# Fitting a nanobody to the loops and helices of a DUF4242 protein

How can a binder grip a surface that mixes oily side chains, flexible charged ones and bare backbone? Nonpolar groups gain from being buried, whereas polar groups must give up water and need new partners in return. This site on a bacterial DUF4242 domain-containing protein posed both problems, with loops rich in glycine and proline lying beside helices that carried isoleucine, lysine and glutamate.

Target sequence: MPKYIIERDIPGAGKLTPTELQGIAQKSCCILHEMGPSIQWLHSYVTGDKVYCIYIADSEQAIRDHAEKGGFPANRIEQITSIIDPTTGD

Starting nanobody (VHH): QVQLVESGGGLVQPGGSLRLSCAASGFSVSNYAMTWVRQAPGKGPEWIATIYRIGLYTYADSTKGRFTISRDNAKNTLYLQMTSLKPEDTALYYCARLSLEYYGYLEPDYRGPGTQVTVSS

This is the structural model for those sequences.
């Protein structure tokens, strides 16, 4: 299944506490469980006013459907074609 | 028909408190992200706080720690509890419903007429 990066505009995201982030993660996991194995959340990066989510999904539409069920934005969705790090240069 | 009606504004002294209400009809507040925005005379709209469908709350830096957004699903009402009010909080306060547009943006689709808050000594 393809891997995606999703940019979400969440003003004030960088001020969320660990308890608040835990609650969001729990709700997201419930929605993903209802959608089945065709979509998997890997992790997210939380910045000042944005959340960048990394997913494995059958399609971009599955990611948009998850956003609709959760009521949160998916402002930009891009398929990840490769990952590089310092060891790639070896 | 979707309607939002704000109330609870008024004149208050600096350091005072107010609770604004946003009564919703035609939809359930639990099914949408809801937001508070204020606009002072001669200024553009200023985002205050958003409550997301999944119970996430976020706040603008200018009001964090003083203002609390909440909702009562049984009354179908959104609230803004304001404390430690300052003259610069003087503005028209309105609530808005945010809808997920098909490009993935949350955008306002309905707003109320607003309620005036005036903080003056």

All structures and binding effects described here came from computation, and none was measured. Residues are numbered sequentially along each chain, without an antibody numbering scheme.

At the start, the binder's CDR2 loop placed Tyr52, Arg53, Ile54, Leu56 and Thr58 against the target, while CDR3 contributed Leu100, Gly104, Tyr105 and Leu106. Framework residues Trp47 and Lys64 met target Pro11 and Lys15, respectively. Each variant was made from, and compared with, the current lead, meaning the best design up to that point.

## Tyr102Lys and Tyr105Pro

In CDR3, Tyr102 only grazed target Arg64, while Tyr105 rested against target Asn75. Replacing them with lysine and proline gave a far poorer predicted binder, and the starting design remained the current lead. The variant could not be placed reliably on the target. Proline restricts the backbone and may have distorted the loop, but the mutations were not separated.

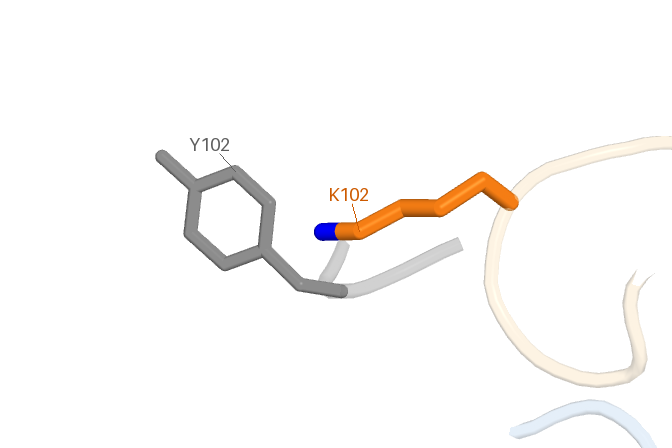
Tyr102Lys laid onto the earlier pose, with the old side chain gray and the new one orange; target residues, blue in close-ups, are too distant to appear here. The close-ups each come from a single predicted structure, whose polar contacts are dashed; some don't hold up in repeat predictions, and the text doesn't count them.

## Arg53Lys and Tyr102Lys

Tyr102Lys, near target Arg64, was next paired with a mutation of CDR2 Arg53, which lay against target Gly70 and Gly71. This variant was a better predicted binder, and both mutations were carried forward.

Lys53 kept the glycine contacts and hydrogen-bonded to the backbone of target Lys69, while the binder's Ile54 backbone gained a hydrogen bond to target Lys27. Lys102 hardly reached Arg64. An ammonium group suits an exposed carbonyl, making Lys53 a plausible but unproven source of the gain. Tolerance of Lys102 here also cast suspicion on the earlier proline.

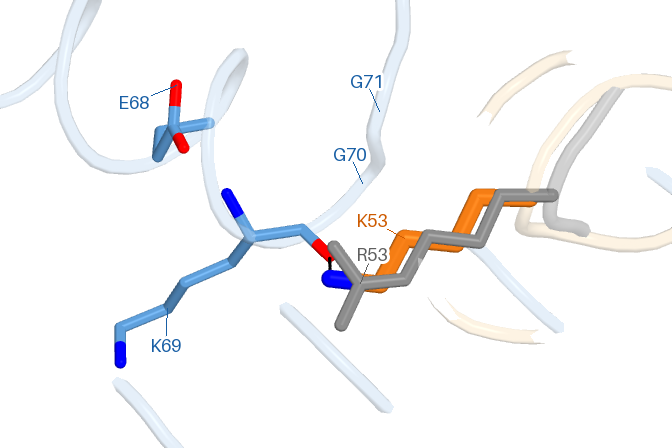
Arg53Lys beside target Glu68, Lys69, Gly70 and Gly71.

## Ile54Leu and Gly104Tyr

Ile54 nestled against target Lys27, Gly70 and Phe72, and Gly104 shared a backbone-to-backbone hydrogen bond with target Ala74. The double mutant was a much poorer predicted binder and was dropped. No dependable model of the complex emerged. Leucine branches differently from isoleucine, and tyrosine adds bulk where the backbones approached closely, so either could have spoiled the fit.

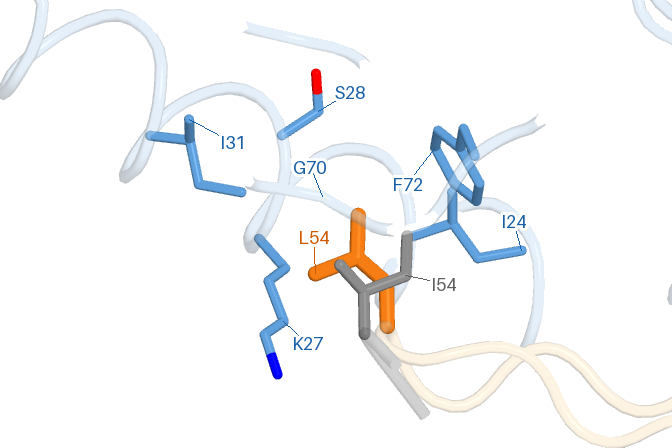
Ile54Leu among target Ile24, Lys27, Ile31, Gly70 and Phe72.

## Leu56Phe

Leu56 in CDR2 sat on a nonpolar patch formed by target Leu16 and Ile24. Phenylalanine there made a far better predicted binder, which became the current lead. The ring kept those contacts and also reached target Ile10, while binder Thr58 gained packing against Leu16. The larger, flat side chain probably covered this oily patch more completely, shielding it from water.

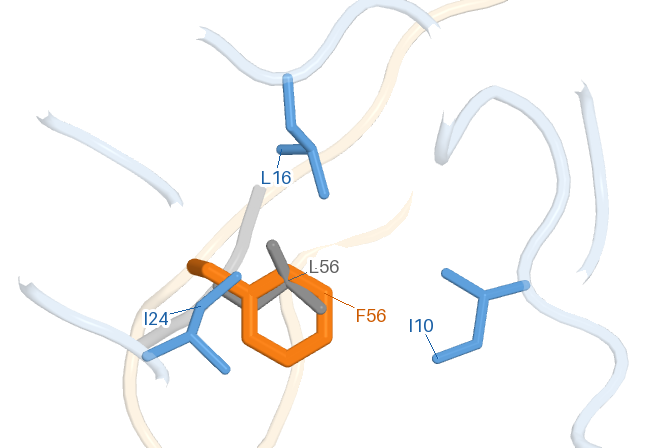
Leu56Phe with target Ile10, Leu16 and Ile24.

## Leu100Trp

In CDR3, Leu100 leaned on the target helix at Ala67 and Glu68. The tryptophan variant was a poorer predicted binder, so leucine stayed. Trp100 preserved that packing and even added a hydrogen bond to the backbone of target Phe72. The contacts therefore did not explain the loss, a reminder that an extra hydrogen bond need not improve a design.

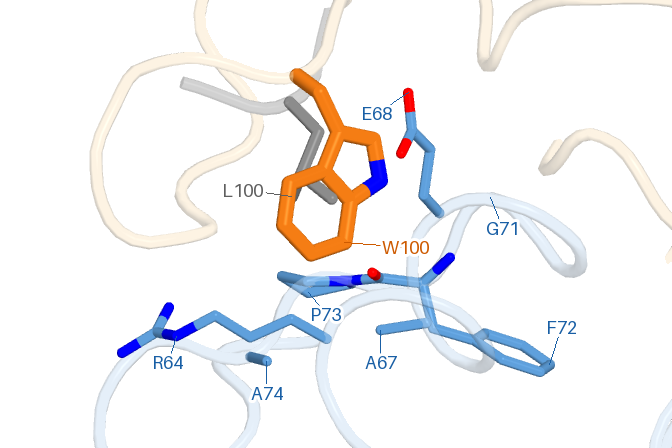
Leu100Trp near target Ala67, Glu68 and Phe72.

## Ile54Phe, Leu100Tyr and Gly104Lys

In the current lead, Ile54 touched target Ile24, Lys27 and Gly70, Leu100 met Ala67 and Glu68, and Gly104 bonded to the Ala74 backbone. Enlarging all three produced a far poorer predicted binder, with no trustworthy placement on the target. Crowding was a reasonable guess, though it could not be assigned to any one position.

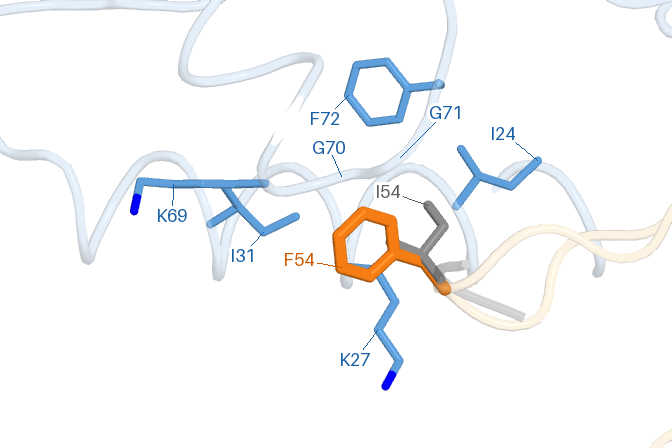
Ile54Phe laid onto the earlier pose, near target Ile24, Lys27 and Gly70.

## Tyr52Phe and Ile54His

Both mutations lay in CDR2, where Tyr52 contacted target Ile10 and Ile54 lay against Ile24, Lys27 and Gly70. The result was a much poorer predicted binder whose bound arrangement was uncertain. Histidine may have been too polar or wrongly shaped for the space that isoleucine filled, but loss of the tyrosine hydroxyl could also have mattered.

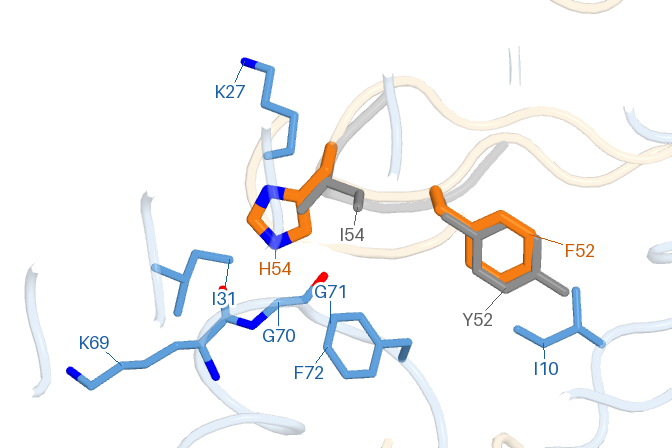
Ile54His and Tyr52Phe laid onto the earlier pose, with target Ile10, Lys27, Gly70 and Phe72.

## Ile54His, Thr58Asn and Leu100Lys

Here Ile54His, facing target Ile24, Lys27 and Gly70, had different companions. Thr58 hydrogen-bonded to the backbone of target Pro11 and touched Gly12 and Leu16, while Leu100 covered Ala67 and Glu68. This too was a far poorer predicted binder, and the current lead stood. There was no reliable complex to inspect, but making three packing residues more polar may have raised the cost of burying them.

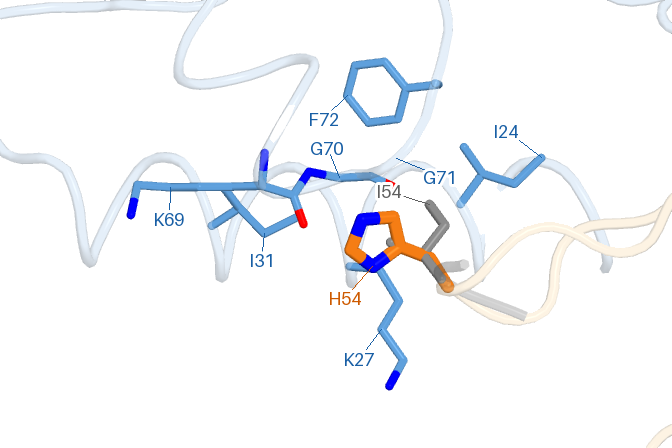
Ile54His superimposed on the earlier pose, beside target Ile24, Lys27 and Gly70.

## Gly55Glu, Tyr103Asp and Tyr105Ser

Gly55 in CDR2 had no consistent target contact. In CDR3, Tyr103 skimmed target Arg64, Ala74 and Asn75, and Tyr105 rested on Asn75. Together the mutations gave a better predicted binder, and all three entered the current lead.

Glu55 hydrogen-bonded through its backbone to target Lys27. Asp103 and Ser105 made only glancing contacts, and a salt bridge between binder Asp61 and target Lys15 disappeared. Added negative charge may have suited the nearby Lys27 and Arg64, although neither new acid formed a salt bridge and no mutation could be credited alone.

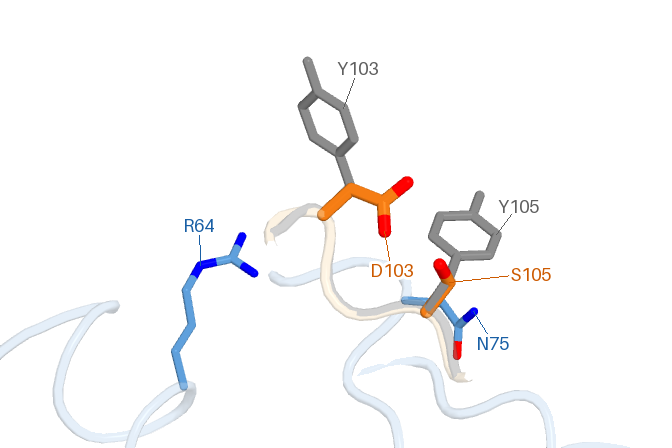
Tyr103Asp and Tyr105Ser with target Arg64 and Asn75.

## Asp103Ser

Asp103 sat at the edge of the interface, just brushing target Arg64, Ala74 and Asn75. With serine, the variant was about as good a predicted binder as the current lead, which kept aspartate. Ser103 made the same faint contacts, and binder Ser105 gained a hydrogen bond to Asn75. A negative charge at position 103 thus appeared dispensable.

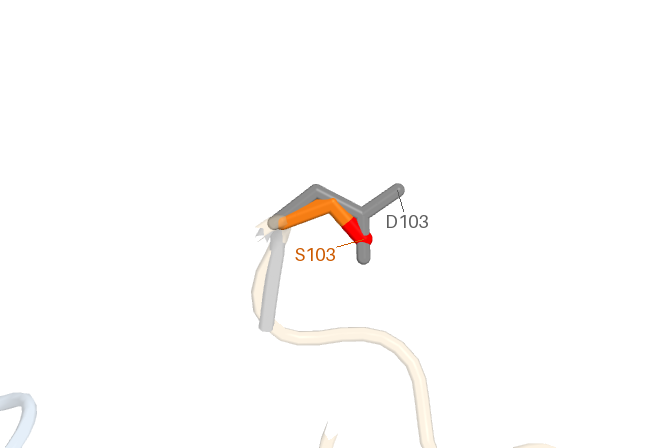
Asp103Ser, with no target residue near enough to be drawn.

## Tyr52Trp

Tyr52, which lay against target Ile10, was exchanged for a larger aromatic residue. The variant was neither a better nor a poorer predicted binder to any clear degree, and tyrosine was retained. Trp52 reached target Pro73 as well as Ile10, and the salt bridge from binder Asp61 to target Lys15 returned. However, binder Thr58 and Lys64 lost their packing on target Gly12 and Lys15, so gains and losses may have cancelled.

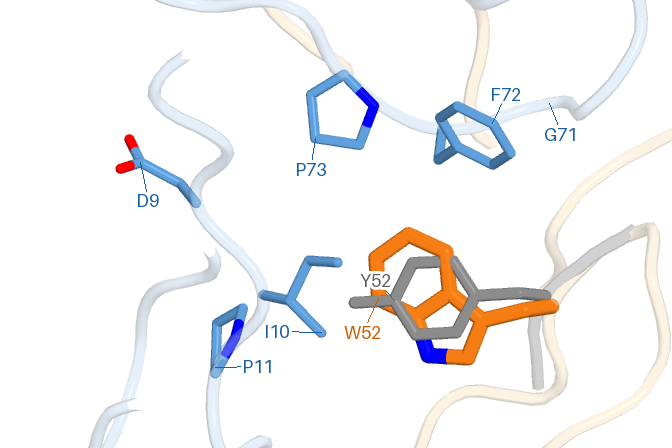
Tyr52Trp near target Ile10, Pro11, Phe72 and Pro73.

## Thr58Met

The hydroxyl of Thr58 bonded to the backbone of target Pro11, and the residue also touched Gly12 and Leu16. Methionine made a poorer predicted binder and was not kept. It contacted target Ile10, Gly12 and Leu16 but gave up the hydrogen bond. Binder Phe56 also lost Leu16, and binder Lys64 lost its packing on Lys15, although the Asp61 salt bridge reappeared. Extra nonpolar surface apparently could not repay a missing polar anchor and disturbed neighbours.

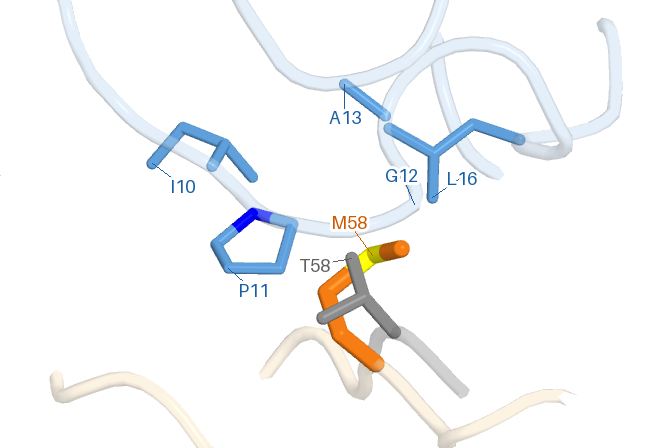
Thr58Met beside target Ile10, Pro11, Gly12 and Leu16.

## Tyr52Ile and Lys102Asn

Tyr52 met target Ile10, whereas Lys102 scarcely reached target Arg64. Mutating both yielded a far poorer predicted binder. Ile52 touched target Phe72 in place of Ile10, and Asn102 remained peripheral. Loss of the aromatic ring against Ile10 seemed the likelier cause, consistent with the tolerance of tryptophan, though it was not isolated.

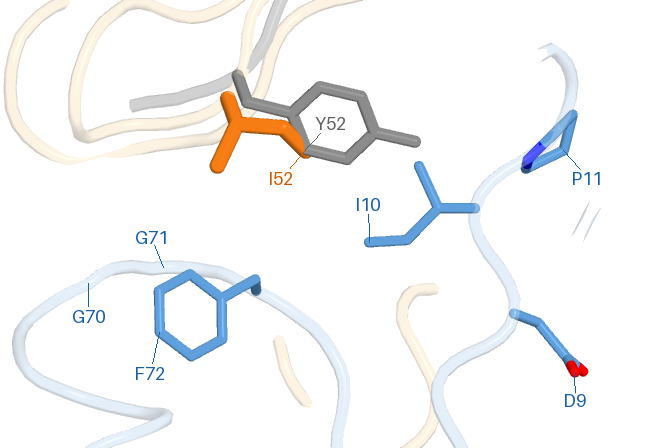
Tyr52Ile with target Ile10, Gly70, Gly71 and Phe72.

## Tyr52Phe and Phe56Gly

This pair removed the hydroxyl from Tyr52, next to target Ile10, and the whole side chain from Phe56, which spanned Ile10, Leu16 and Ile24. A much poorer predicted binder resulted, and it could not be positioned with confidence. Glycine presumably left the nonpolar patch uncovered and loosened the loop. The effect of Tyr52Phe alone remained unknown.

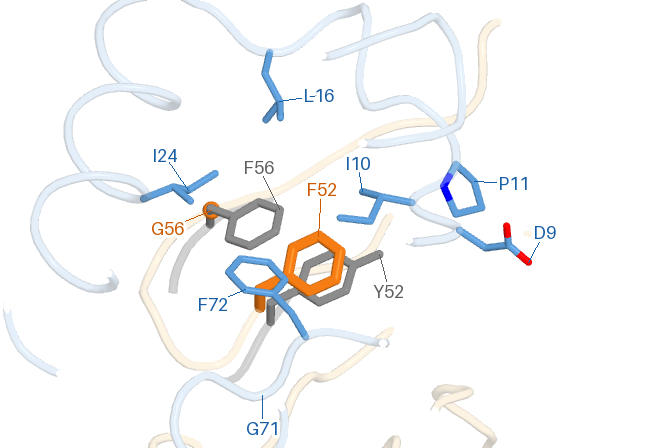
Tyr52Phe and Phe56Gly near target Ile10, Leu16 and Ile24.

## Tyr57Arg and Leu106Asn

Tyr57 in CDR2 only brushed target Leu16, while Leu106 in CDR3 lay across target Phe72 and Pro73. The variant was a poorer predicted binder than the current lead. Arg57 stayed marginal, Asn106 kept Pro73 but lost Phe72, and the bond from the binder's Glu55 backbone to target Lys27 vanished. A polar amide probably matched those nonpolar rings less well than leucine, though arginine may have contributed.

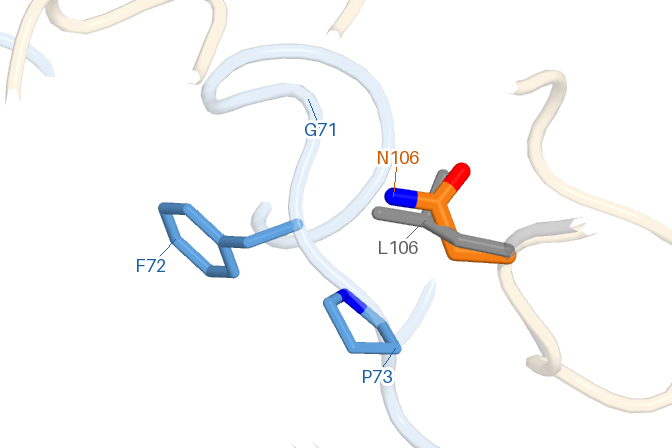
Leu106Asn beside target Gly71, Phe72 and Pro73.

## Phe56Leu

Phe56, in contact with target Ile10, Leu16 and Ile24, was returned to its starting identity. The reversion was a poorer predicted binder, so phenylalanine remained. Leu56 held Leu16 and Ile24 but fell short of Ile10, and binder Glu55 lost its backbone bond to target Lys27. This supported the value of the ring in a second sequence background.

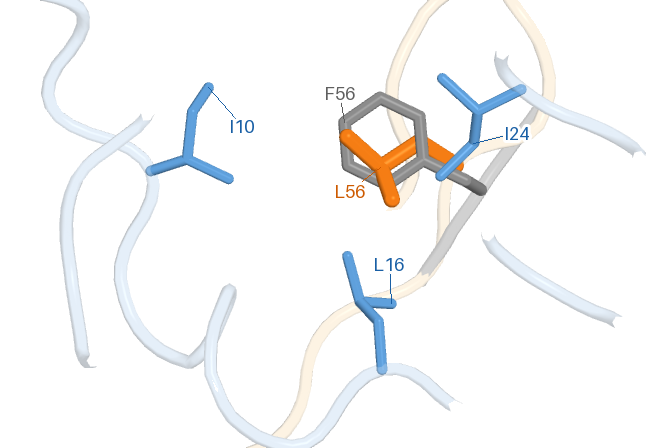
Phe56Leu with target Ile10, Leu16 and Ile24.

## Lys53Gln, Phe56Ile and Leu106Trp

Lys53 bonded to the backbone of target Lys69, Phe56 covered target Ile10, Leu16 and Ile24, and Leu106 met Phe72 and Pro73. Changing all three gave a far poorer predicted binder with no convincing bound structure. The lost charge, the smaller side chain at 56 and the added bulk at 106 were all possible causes.

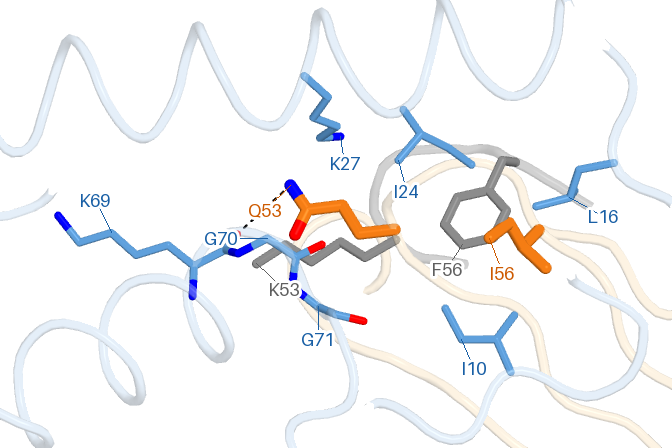
Lys53Gln and Phe56Ile among target Ile10, Leu16, Ile24, Lys69 and Gly70.

## Tyr52Thr and Phe56Leu

The rings of Tyr52 and Phe56 both touched target Ile10, with Phe56 extending to Leu16 and Ile24. Without them, the variant was a much poorer predicted binder. Thr52 merely grazed target Gly70 and Gly71, although Leu56 reached Ile10, Leu16 and Ile24 this time and binder Lys53 gained a bond to the backbone of target Glu68. The drop exceeded that for Phe56Leu alone, suggesting that the ring at 52 mattered too.

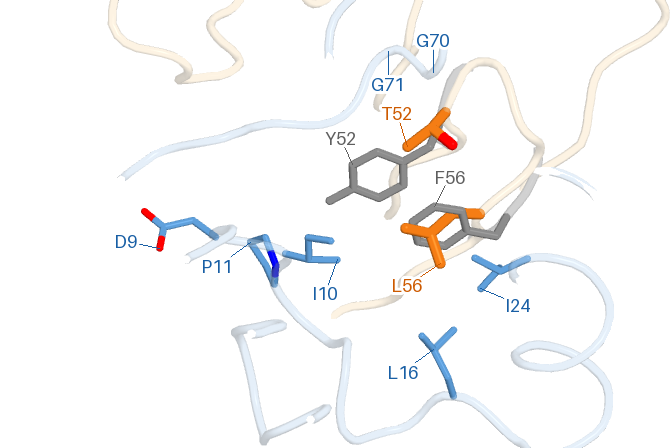
Phe56Leu and Tyr52Thr with target Ile10, Leu16, Ile24, Gly70 and Gly71.

## Asp103Thr and Leu106Trp

Asp103 lay loosely near target Arg64, Ala74 and Asn75, and Leu106 rested on Phe72 and Pro73. This combination was a far poorer predicted binder and was set aside. Thr103 stayed peripheral, while Trp106 kept the leucine's contacts and added target Gly71. Binder Ile54 gained packing on target Ile24, and binder Asp61 regained its salt bridge. These contacts did not account for the decline, though the tolerance of serine at 103 made tryptophan's bulk the stronger suspect.

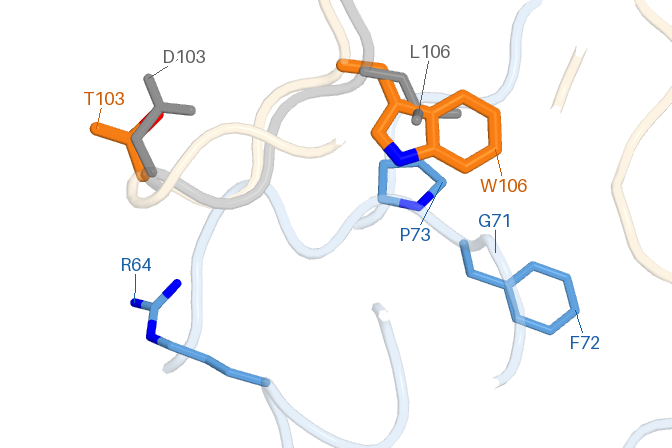
Leu106Trp and Asp103Thr near target Arg64, Gly71, Phe72 and Pro73.

## The resulting design and what the target wants

The best design overall carried Arg53Lys, Gly55Glu, Leu56Phe, Tyr102Lys, Tyr103Asp and Tyr105Ser. It was a far better predicted binder than the start, and its interface was modelled with confidence.

Final sequence: QVQLVESGGGLVQPGGSLRLSCAASGFSVSNYAMTWVRQAPGKGPEWIATIYKIEFYTYADSTKGRFTISRDNAKNTLYLQMTSLKPEDTALYYCARLSLEKDGSLEPDYRGPGTQVTVSS

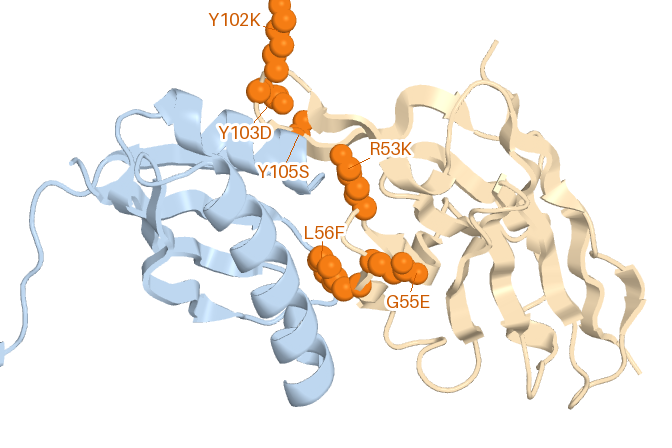
The whole final complex, with the target pale blue, the binder pale orange and the side chains that differ from the start as orange spheres.

The predictions favored an interface carried mainly by CDR2. The clearest preference was for phenylalanine at binder position 56, covering target Ile10, Leu16 and Ile24. Beside it, tyrosine or tryptophan at 52 supplied another ring against Ile10. Exposed target backbone suited hydrogen-bond donors, namely threonine at 58 for Pro11 and, less certainly, lysine at 53 for Lys69. Isoleucine was the safest choice at 54, although every replacement came with other mutations.

In CDR3, the predictions favored leucine at 100 against target Ala67 and Glu68. Combined mutations also argued for keeping glycine at 104 beside the Ala74 backbone and leucine at 106 on Phe72 and Pro73. Binder positions 55, 102, 103 and 105 accepted charged or polar side chains. The changes to avoid were replacing the aromatic residues at 52 and 56 with smaller nonaromatic ones, removing the hydroxyl at 58, enlarging the CDR3 leucines or making them polar, and probably putting proline at 105. Added contacts alone did not ensure a better predicted binder, and size and polarity apparently had to suit each patch.